# A minibinder for a bacterial transglycosylase SLT domain-containing protein

Target, a transglycosylase SLT domain-containing protein (possibly a single domain of it): MVKFDKYLSKYSKRYFGPDFDWRYFKAQAIAESRLKATARSRVGAVGLMQIMPETFKEITKKNPYIKGNRNQPRWNIAAGIYYNRTIWNLWKADRPFQDRLNFMFGSYNAGKGNILKAQRIAKKRGFNQNYWNAIEISLPNVTGRRSRETIDYVKKINEIKGVLR

Starting minibinder, 67 residues: SNKKLKKIIKKLFKLADEFQDFMFDAFKAAKKGGKGDEKLEERFSELMEDIYIALDELLDELEEADD

A model of the two together, with the target as the first chain:
């Protein structure tokens, strides 16, 4: 399905630059919504990138270029990729590119605060807290059984990305 | 004028949002009553997606015409 590729490519280029592979965000949208713009979660996440209402409000307050609302495919995608950029900027410590992606996607799913907490626990336990595998080991101590959802989410994105095109 | 047409398109976006919210509630109620229809929900999703894309394209055309 290529219906939304123009939006994914456009906003990946805008927020991550022309050299970033926009298909990571396509893989994320597939994992979030199966590319259904009308998808809704029980807790109020909406659309291709499953944006929560308070997250969309935060995004539009900080970036007035993002217009419209989260029901609209263009602005749902723009908001999701912009939000990923804000998360990407948090994880500046030296780490492999793939680990930085996994930190970003994990933070998108679990909340950046929960990944920060898992990172602190991993460091206290003597793991290298800059690698995603250390977060996988430590996240259960922060989010309990819900850590499986986040770990599987990151794995699913990478699996989908591997088979795109 | 294009300004008036742009305002109408923005109103159509709002109506599409309201219609989606209405239909989401209707589908939820049908499922709770044992009358869910996945094919109808999928068709509705496809129609809403096409509507949003068409409205976005029309708005882009009007903005280009102003330049």
């Amino acid at each position: 399905m290529v219906k939304f590729d123009k939006y994914l490519s456009k906003y990946s280029k805008r927020y991550f630059g022309p050299d970033f592979d926009w298909r990571y965000f396509k893989a994320q949208a597939i994992a979030e919504s199966r590319l259904k713009a009308t998808a809704r979660s029980r807790v109020g996440a909406v659309g291709l990138m499953q944006i929560m209402p308070e997250t969309f409000k935060e995004i539009t307050k900080k970036n007035p270029y993002i217009k419209g609302n989260r029901n609209q495919p263009r602005w749902n995608i723009a908001a999701g990729i912009y939000y990923n950029r804000t998360i990407w900027n948090l994880w500046k410590a030296d780490r492999p590119f793939q680990d930085r992606l996994n930190f970003m996607f994990g933070s998108y799913n679990a909340g950046k605060g929960n990944i920060l907490k898992a990172q602190r626990i991993a460091k206290k336990r003597g793991f290298n807290q800059n690698y995603w595998n250390a977060i996988e080991i430590s996240l259960p101590n922060v989010t309990g059984r819900r850590s499986r959802e986040t770990i599987d989410y990151v794995k699913k994105i990478n699996e989908i990305k591997g088979v795109l095109r | 004028s294009n300004k008036k047409l742009k305002k109408i398109i923005k109103k159509l976006f709002k109506l599409a949002d309201e219609f989606q919210d209405f239909m989401f509630d209707a589908f939820k109620a049908a499922k709770k009553g044992g009358k869910g229809d996945e094919k109808l929900e999928e068709r509705f999703s496809e129609l809403m997606e096409d509507i949003y894309i068409a409205l976005d394209e029309l708005l882009d055309e009007l903005e280009e015409a102003d330049d």

The site on the target combines helical residues (Phe4, Lys6, Tyr7, Pro73 and Arg74) with loop residues (Lys3, Leu35 to Thr38, Arg40, Asn69, Asn71 and Gln72). Helix 1 of the binder lies against the loops, while helix 2 runs from target Thr38 to a basic patch formed by Lys3, Lys6 and Arg74. All structures and binding changes described here are computed, not measured.

## Helix 1 at target Gln72 and Thr38

After F13N, the binder is predicted to hold the target more tightly than the starting design does. Binder Phe13 only rests against target Gln72, whereas Asn13 keeps that packing and adds a hydrogen bond. An amide probably suits this polar partner better than a phenyl ring does. F13N is carried forward.

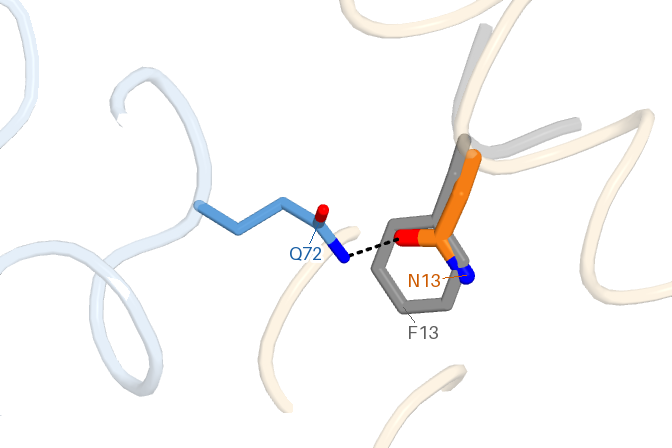
F13N beside target Gln72, with the old side chain in gray, the new one in orange and target residues in blue. Only one of the repeated predictions is pictured each time, with dashes for its possible hydrogen bonds; some don't hold up in repeat predictions, and the text doesn't count them.

Introduced into the best design so far, N13F+Q20E produces a large loss in predicted binding. The pair removes the amide that bonds to target Gln72 and puts a charge where binder Gln20 lies against target Thr38. The variant cannot be placed reliably on the target, so its contacts are unknown.

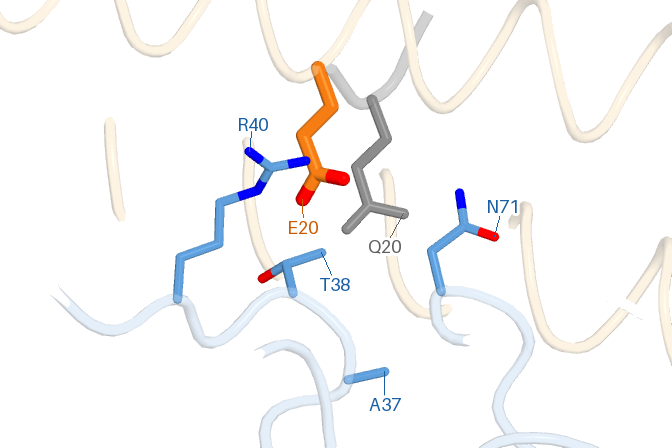
Q20E with target Ala37, Thr38, Arg40 and Asn71.

Q20E alone is expected to make a far poorer binder than the best design so far. Again no dependable complex emerges, even with binder Asn13 in place. Glutamate has nearly the shape of glutamine, so the likely trouble is chemical: it lacks the amide's hydrogen-bond donor and adds negative charge beside binder Asp17 and Asp21.

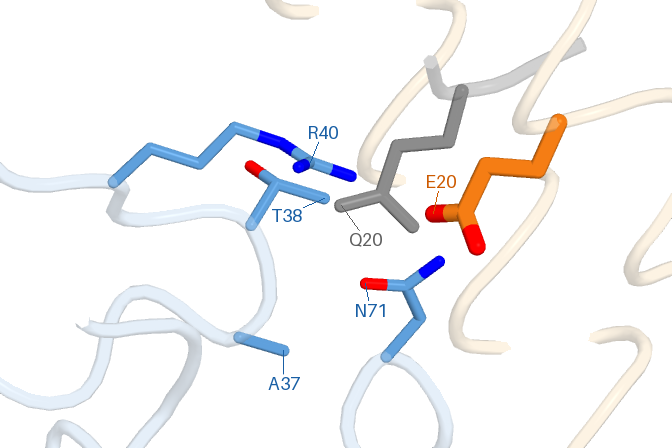
The single mutation Q20E near target Ala37, Thr38, Arg40 and Asn71.

Given N13W+Q20E, the binder is predicted to bind far worse. A bulky indole replaces the amide facing target Gln72, and the binding geometry becomes uncertain. Since Q20E is so damaging by itself, this trial says little about tryptophan.

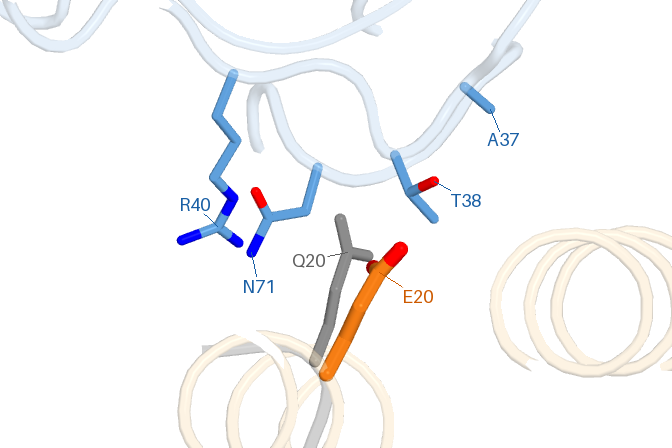
Q20E in the variant laid onto the earlier design's pose, with target Ala37, Thr38, Arg40 and Asn71.

## Both helices around target Thr38

The Q20E+S45D variant's computed affinity decreases sharply. In the best design so far, binder Gln20 and Ser45 both sit against target Thr38, and the serine also hydrogen-bonds to it. With carboxylates at both positions, no convincing arrangement is found. The effect of S45D cannot be separated from that of Q20E.

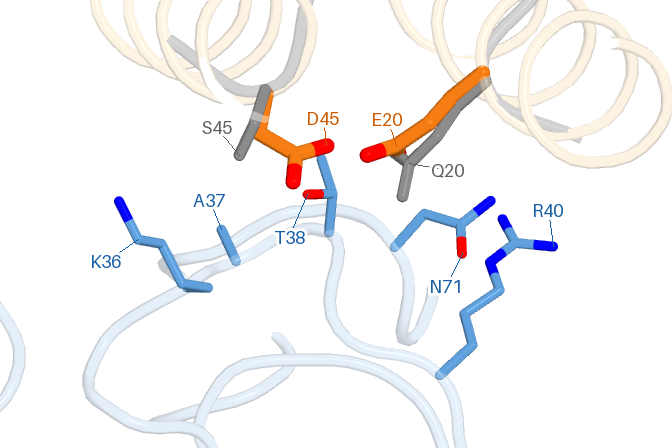
Q20E+S45D laid onto the earlier design's pose, with target Lys36, Ala37, Thr38, Arg40 and Asn71.

The next trial evaluates M48H, which is modelled to bind more weakly than the best design so far. Binder Met48 leans on target Thr38, but His48 keeps no lasting contact with the target. A polar ring may fit here less well than an aliphatic side chain.

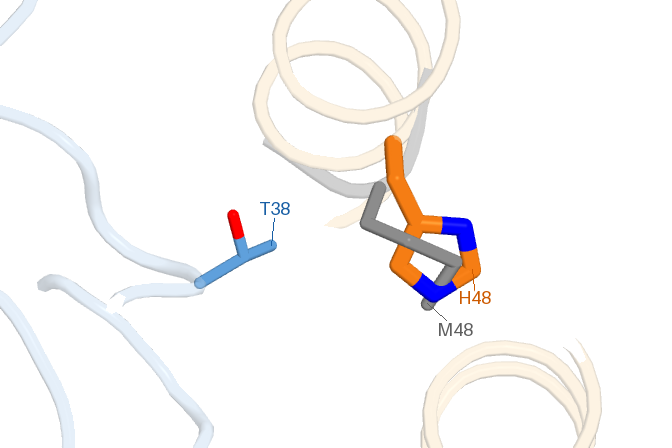
M48H beside target Thr38.

## Helix 2 and the basic patch

After E42Q+I53R, the binder is predicted to hold the target far more loosely. Binder Glu42 only grazes target Lys36, while Ile53 nestles against target Lys3 and Phe4. The variant has no trustworthy bound structure. An arginine next to that lysine and phenylalanine is the more plausible cause, although neither mutation is tested alone.

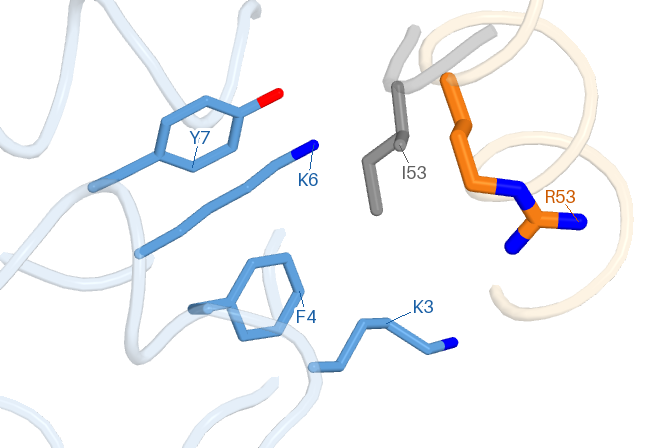
I53R laid onto the earlier design's pose, with target Lys3, Phe4, Lys6 and Tyr7.

Added to the best design so far, S45E+E57D produces a loss in computed binding. Beforehand, binder Ser45 hydrogen-bonds to target Thr38 and binder Glu57 forms a salt bridge with target Lys6. The new contacts are too uncertain to read. Glutamate may be too large for the serine's place, or the shorter aspartate may fit poorly.

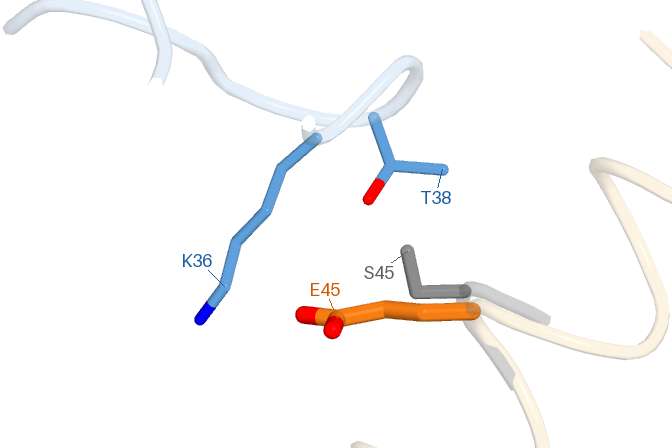
S45E with target Lys36 and Thr38.

D56L is expected to give a much poorer binder than the best design so far. Binder Asp56 packs against target Tyr7, hydrogen-bonds to it and pairs with target Arg74. Leucine is similarly branched but can make neither polar interaction, which may explain why the variant finds no well-defined position on the target.

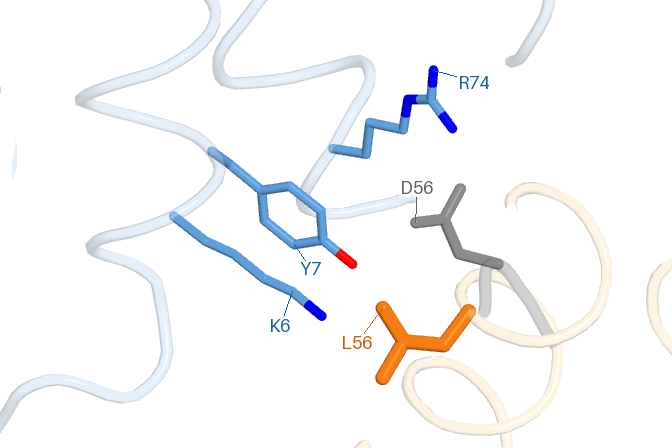
D56L laid onto the earlier design's pose, with target Lys6, Tyr7 and Arg74.

If the binder is given I53K+E57D, it is predicted to bind much worse. The mutations alter the side chains that meet target Lys3, Phe4 and Lys6, and no reliable complex results. As with I53R, a positive charge near target Lys3 is a reasonable suspect, but E57D may contribute. The best design so far still carries only F13N.

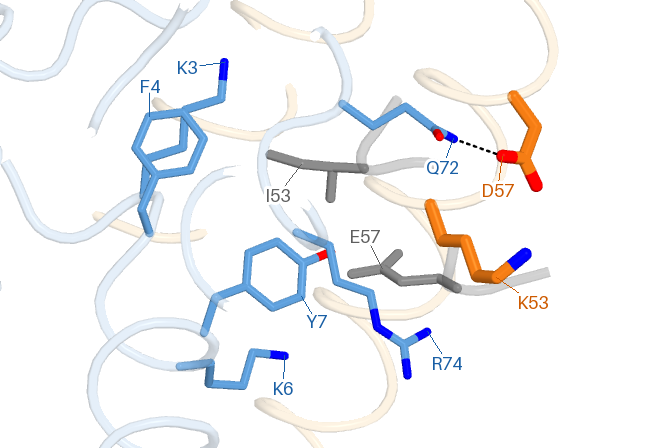
I53K+E57D with target Lys3, Phe4, Lys6, Tyr7, Gln72 and Arg74.

## Helix 1 at target Asn69, Asn71 and Arg40

The D17S+L59E variant's predicted affinity increases greatly. Binder Asp17 hydrogen-bonds to target Asn69; Ser17 keeps that link and also bonds to target Asn71, including through the backbone. Binder Gln20 and Asp21 now hydrogen-bond to Asn71 too, and Gln20 packs against it. Binder position 59 has no persistent target contact before or after. The small, neutral serine may let helix 1 settle against the loop, though the trial does not isolate it. Both mutations are carried forward.

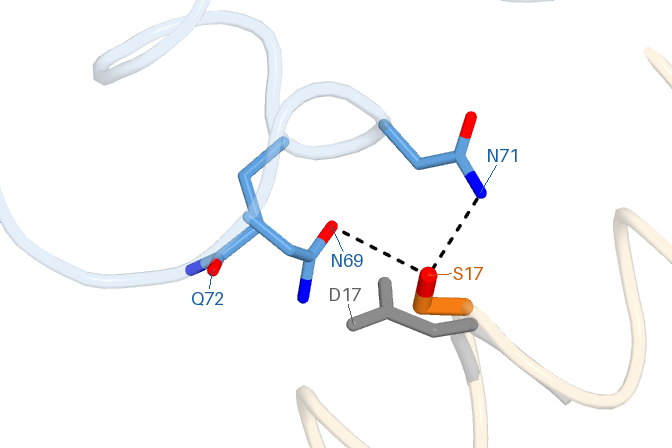
D17S with target Asn69, Asn71 and Gln72.

The following trial evaluates F24Y+E57W, which is modelled to bind about as strongly as the best design so far. Binder Tyr24 lies against target Arg40 just as Phe24 does. Trp57 gives up the salt bridge to target Lys6, and the one between binder Asp50 and target Lys3 also disappears. Either these bridges matter little or the tyrosine offsets their loss. The pair is not kept.

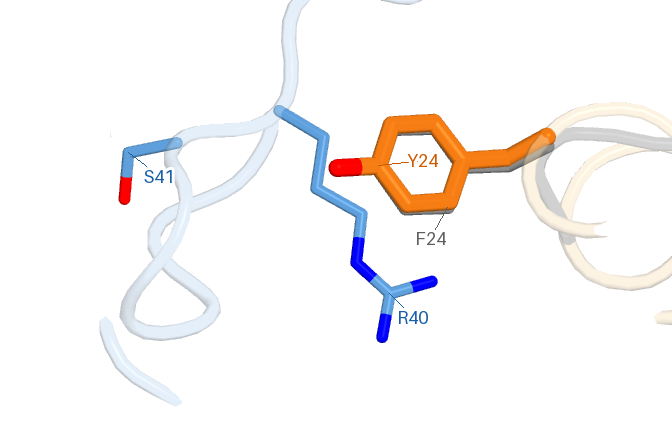
F24Y with target Arg40 and Ser41.

After S17Q+Q20H, the binder's predicted hold on the target is far looser. Binder Gln17 still bonds to target Asn71 but loses Asn69 and the backbone bond. Binder His20 stays on target Thr38 but trades Asn71 for Arg40. The hydrogen bonds from binder Asn13 to target Gln72 and from binder Asp21 to Asn71 vanish, as does the packing of binder Ser45 on Thr38. Helix 2 gains other contacts with target Thr38 and Arg74, but they do not compensate. The bulkier pair probably disrupts the network around Asn71.

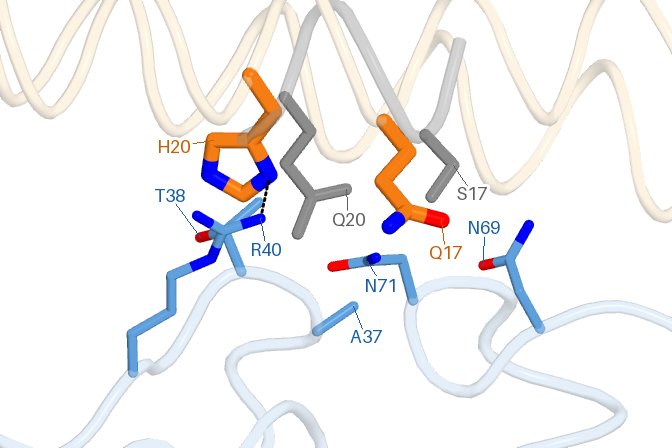
S17Q+Q20H with target Ala37, Thr38, Arg40, Asn69 and Asn71.

Introduced into the best design so far, F24Y+M48I produces a gain in predicted binding. The ring at binder position 24 stays against target Arg40, and Ile48 only brushes target Thr38, as Met48 does in this background. Binder Asp56 even loses its salt bridge to target Arg74. These contacts do not explain the gain, and neither mutation can take sole credit. Both are carried forward.

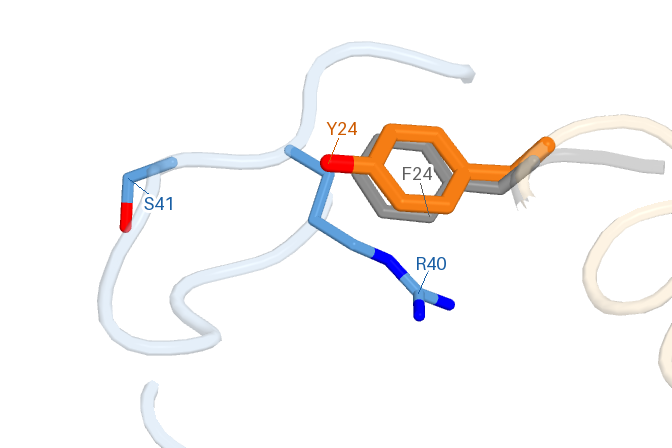
F24Y beside target Arg40 and Ser41.

## The edges of the interface

E42D+E46R is expected to leave the binder on par with the best design so far. Shortening binder Glu42 removes a glancing contact with target Lys36, and position 46 only skims target Lys3 with either charge. Both positions seem too peripheral to matter much, and neither mutation is kept.

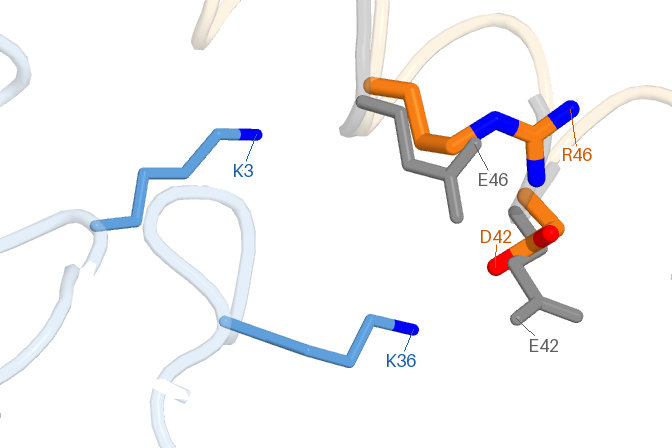
E42D+E46R with target Lys3 and Lys36.

Given N13Y+Y24I, the binder is predicted to bind far worse. Binder Tyr13 touches target Gln72 without the hydrogen bond, much as Phe13 does. Binder Ile24 contacts target Thr38 and Arg40, and that arginine's salt bridge shifts from binder Asp21 to Asp25. Binder Gln20 gains a bond to the backbone of target Ala37, while binder Asp56 stops packing against target Arg74. Losing the amide at 13, the ring at 24, or both could account for the drop.

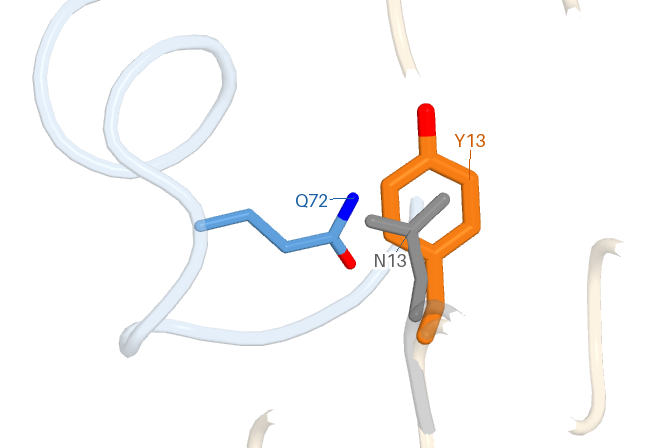
N13Y beside target Gln72.

## The whole interface

The best design overall carries F13N+D17S+F24Y+M48I+L59E. It is predicted to bind far better than the starting design, and its interface is modelled with confidence.

Final sequence: SNKKLKKIIKKLNKLASEFQDFMYDAFKAAKKGGKGDEKLEERFSELIEDIYIALDELEDELEEADD

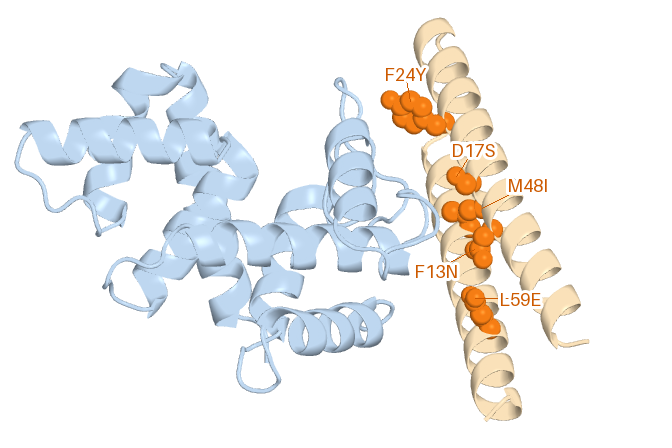
The final complex, with the target in pale blue, the binder in pale orange and the side chains that differ from the start as orange spheres.

On binder helix 1, the predictions favor neutral hydrogen-bonding side chains facing the target's amide-rich loop: Asn13 for Gln72, a small Ser17 for Asn69 and Asn71, and Gln20 between Asn71 and Thr38. Binder Asp21 links target Asn71 and Arg40, and an aromatic ring at binder position 24 rests on that arginine.

On binder helix 2, they favor a small polar Ser45 and an aliphatic residue at 48 near target Thr38, along with a nonpolar Ile53 against target Lys3 and Asp56 bonded to target Tyr7. Binder Tyr52 lies across target Asn71 to Pro73, and binder Glu49, Asp50 and Asp60 pair with the basic patch, though no trial varies these residues. Binder positions 42 and 46 appear tolerant, and Glu57's bridge to target Lys6 may be dispensable.

The clearest things to avoid in the binder, according to the predictions, are glutamate at 20, leucine at 56, histidine at 48 and phenylalanine at 13. Paired mutations also argue, less directly, against other aromatic rings at 13, acids at 45, positive charge at 53 and bulkier side chains at 17 and 20 together.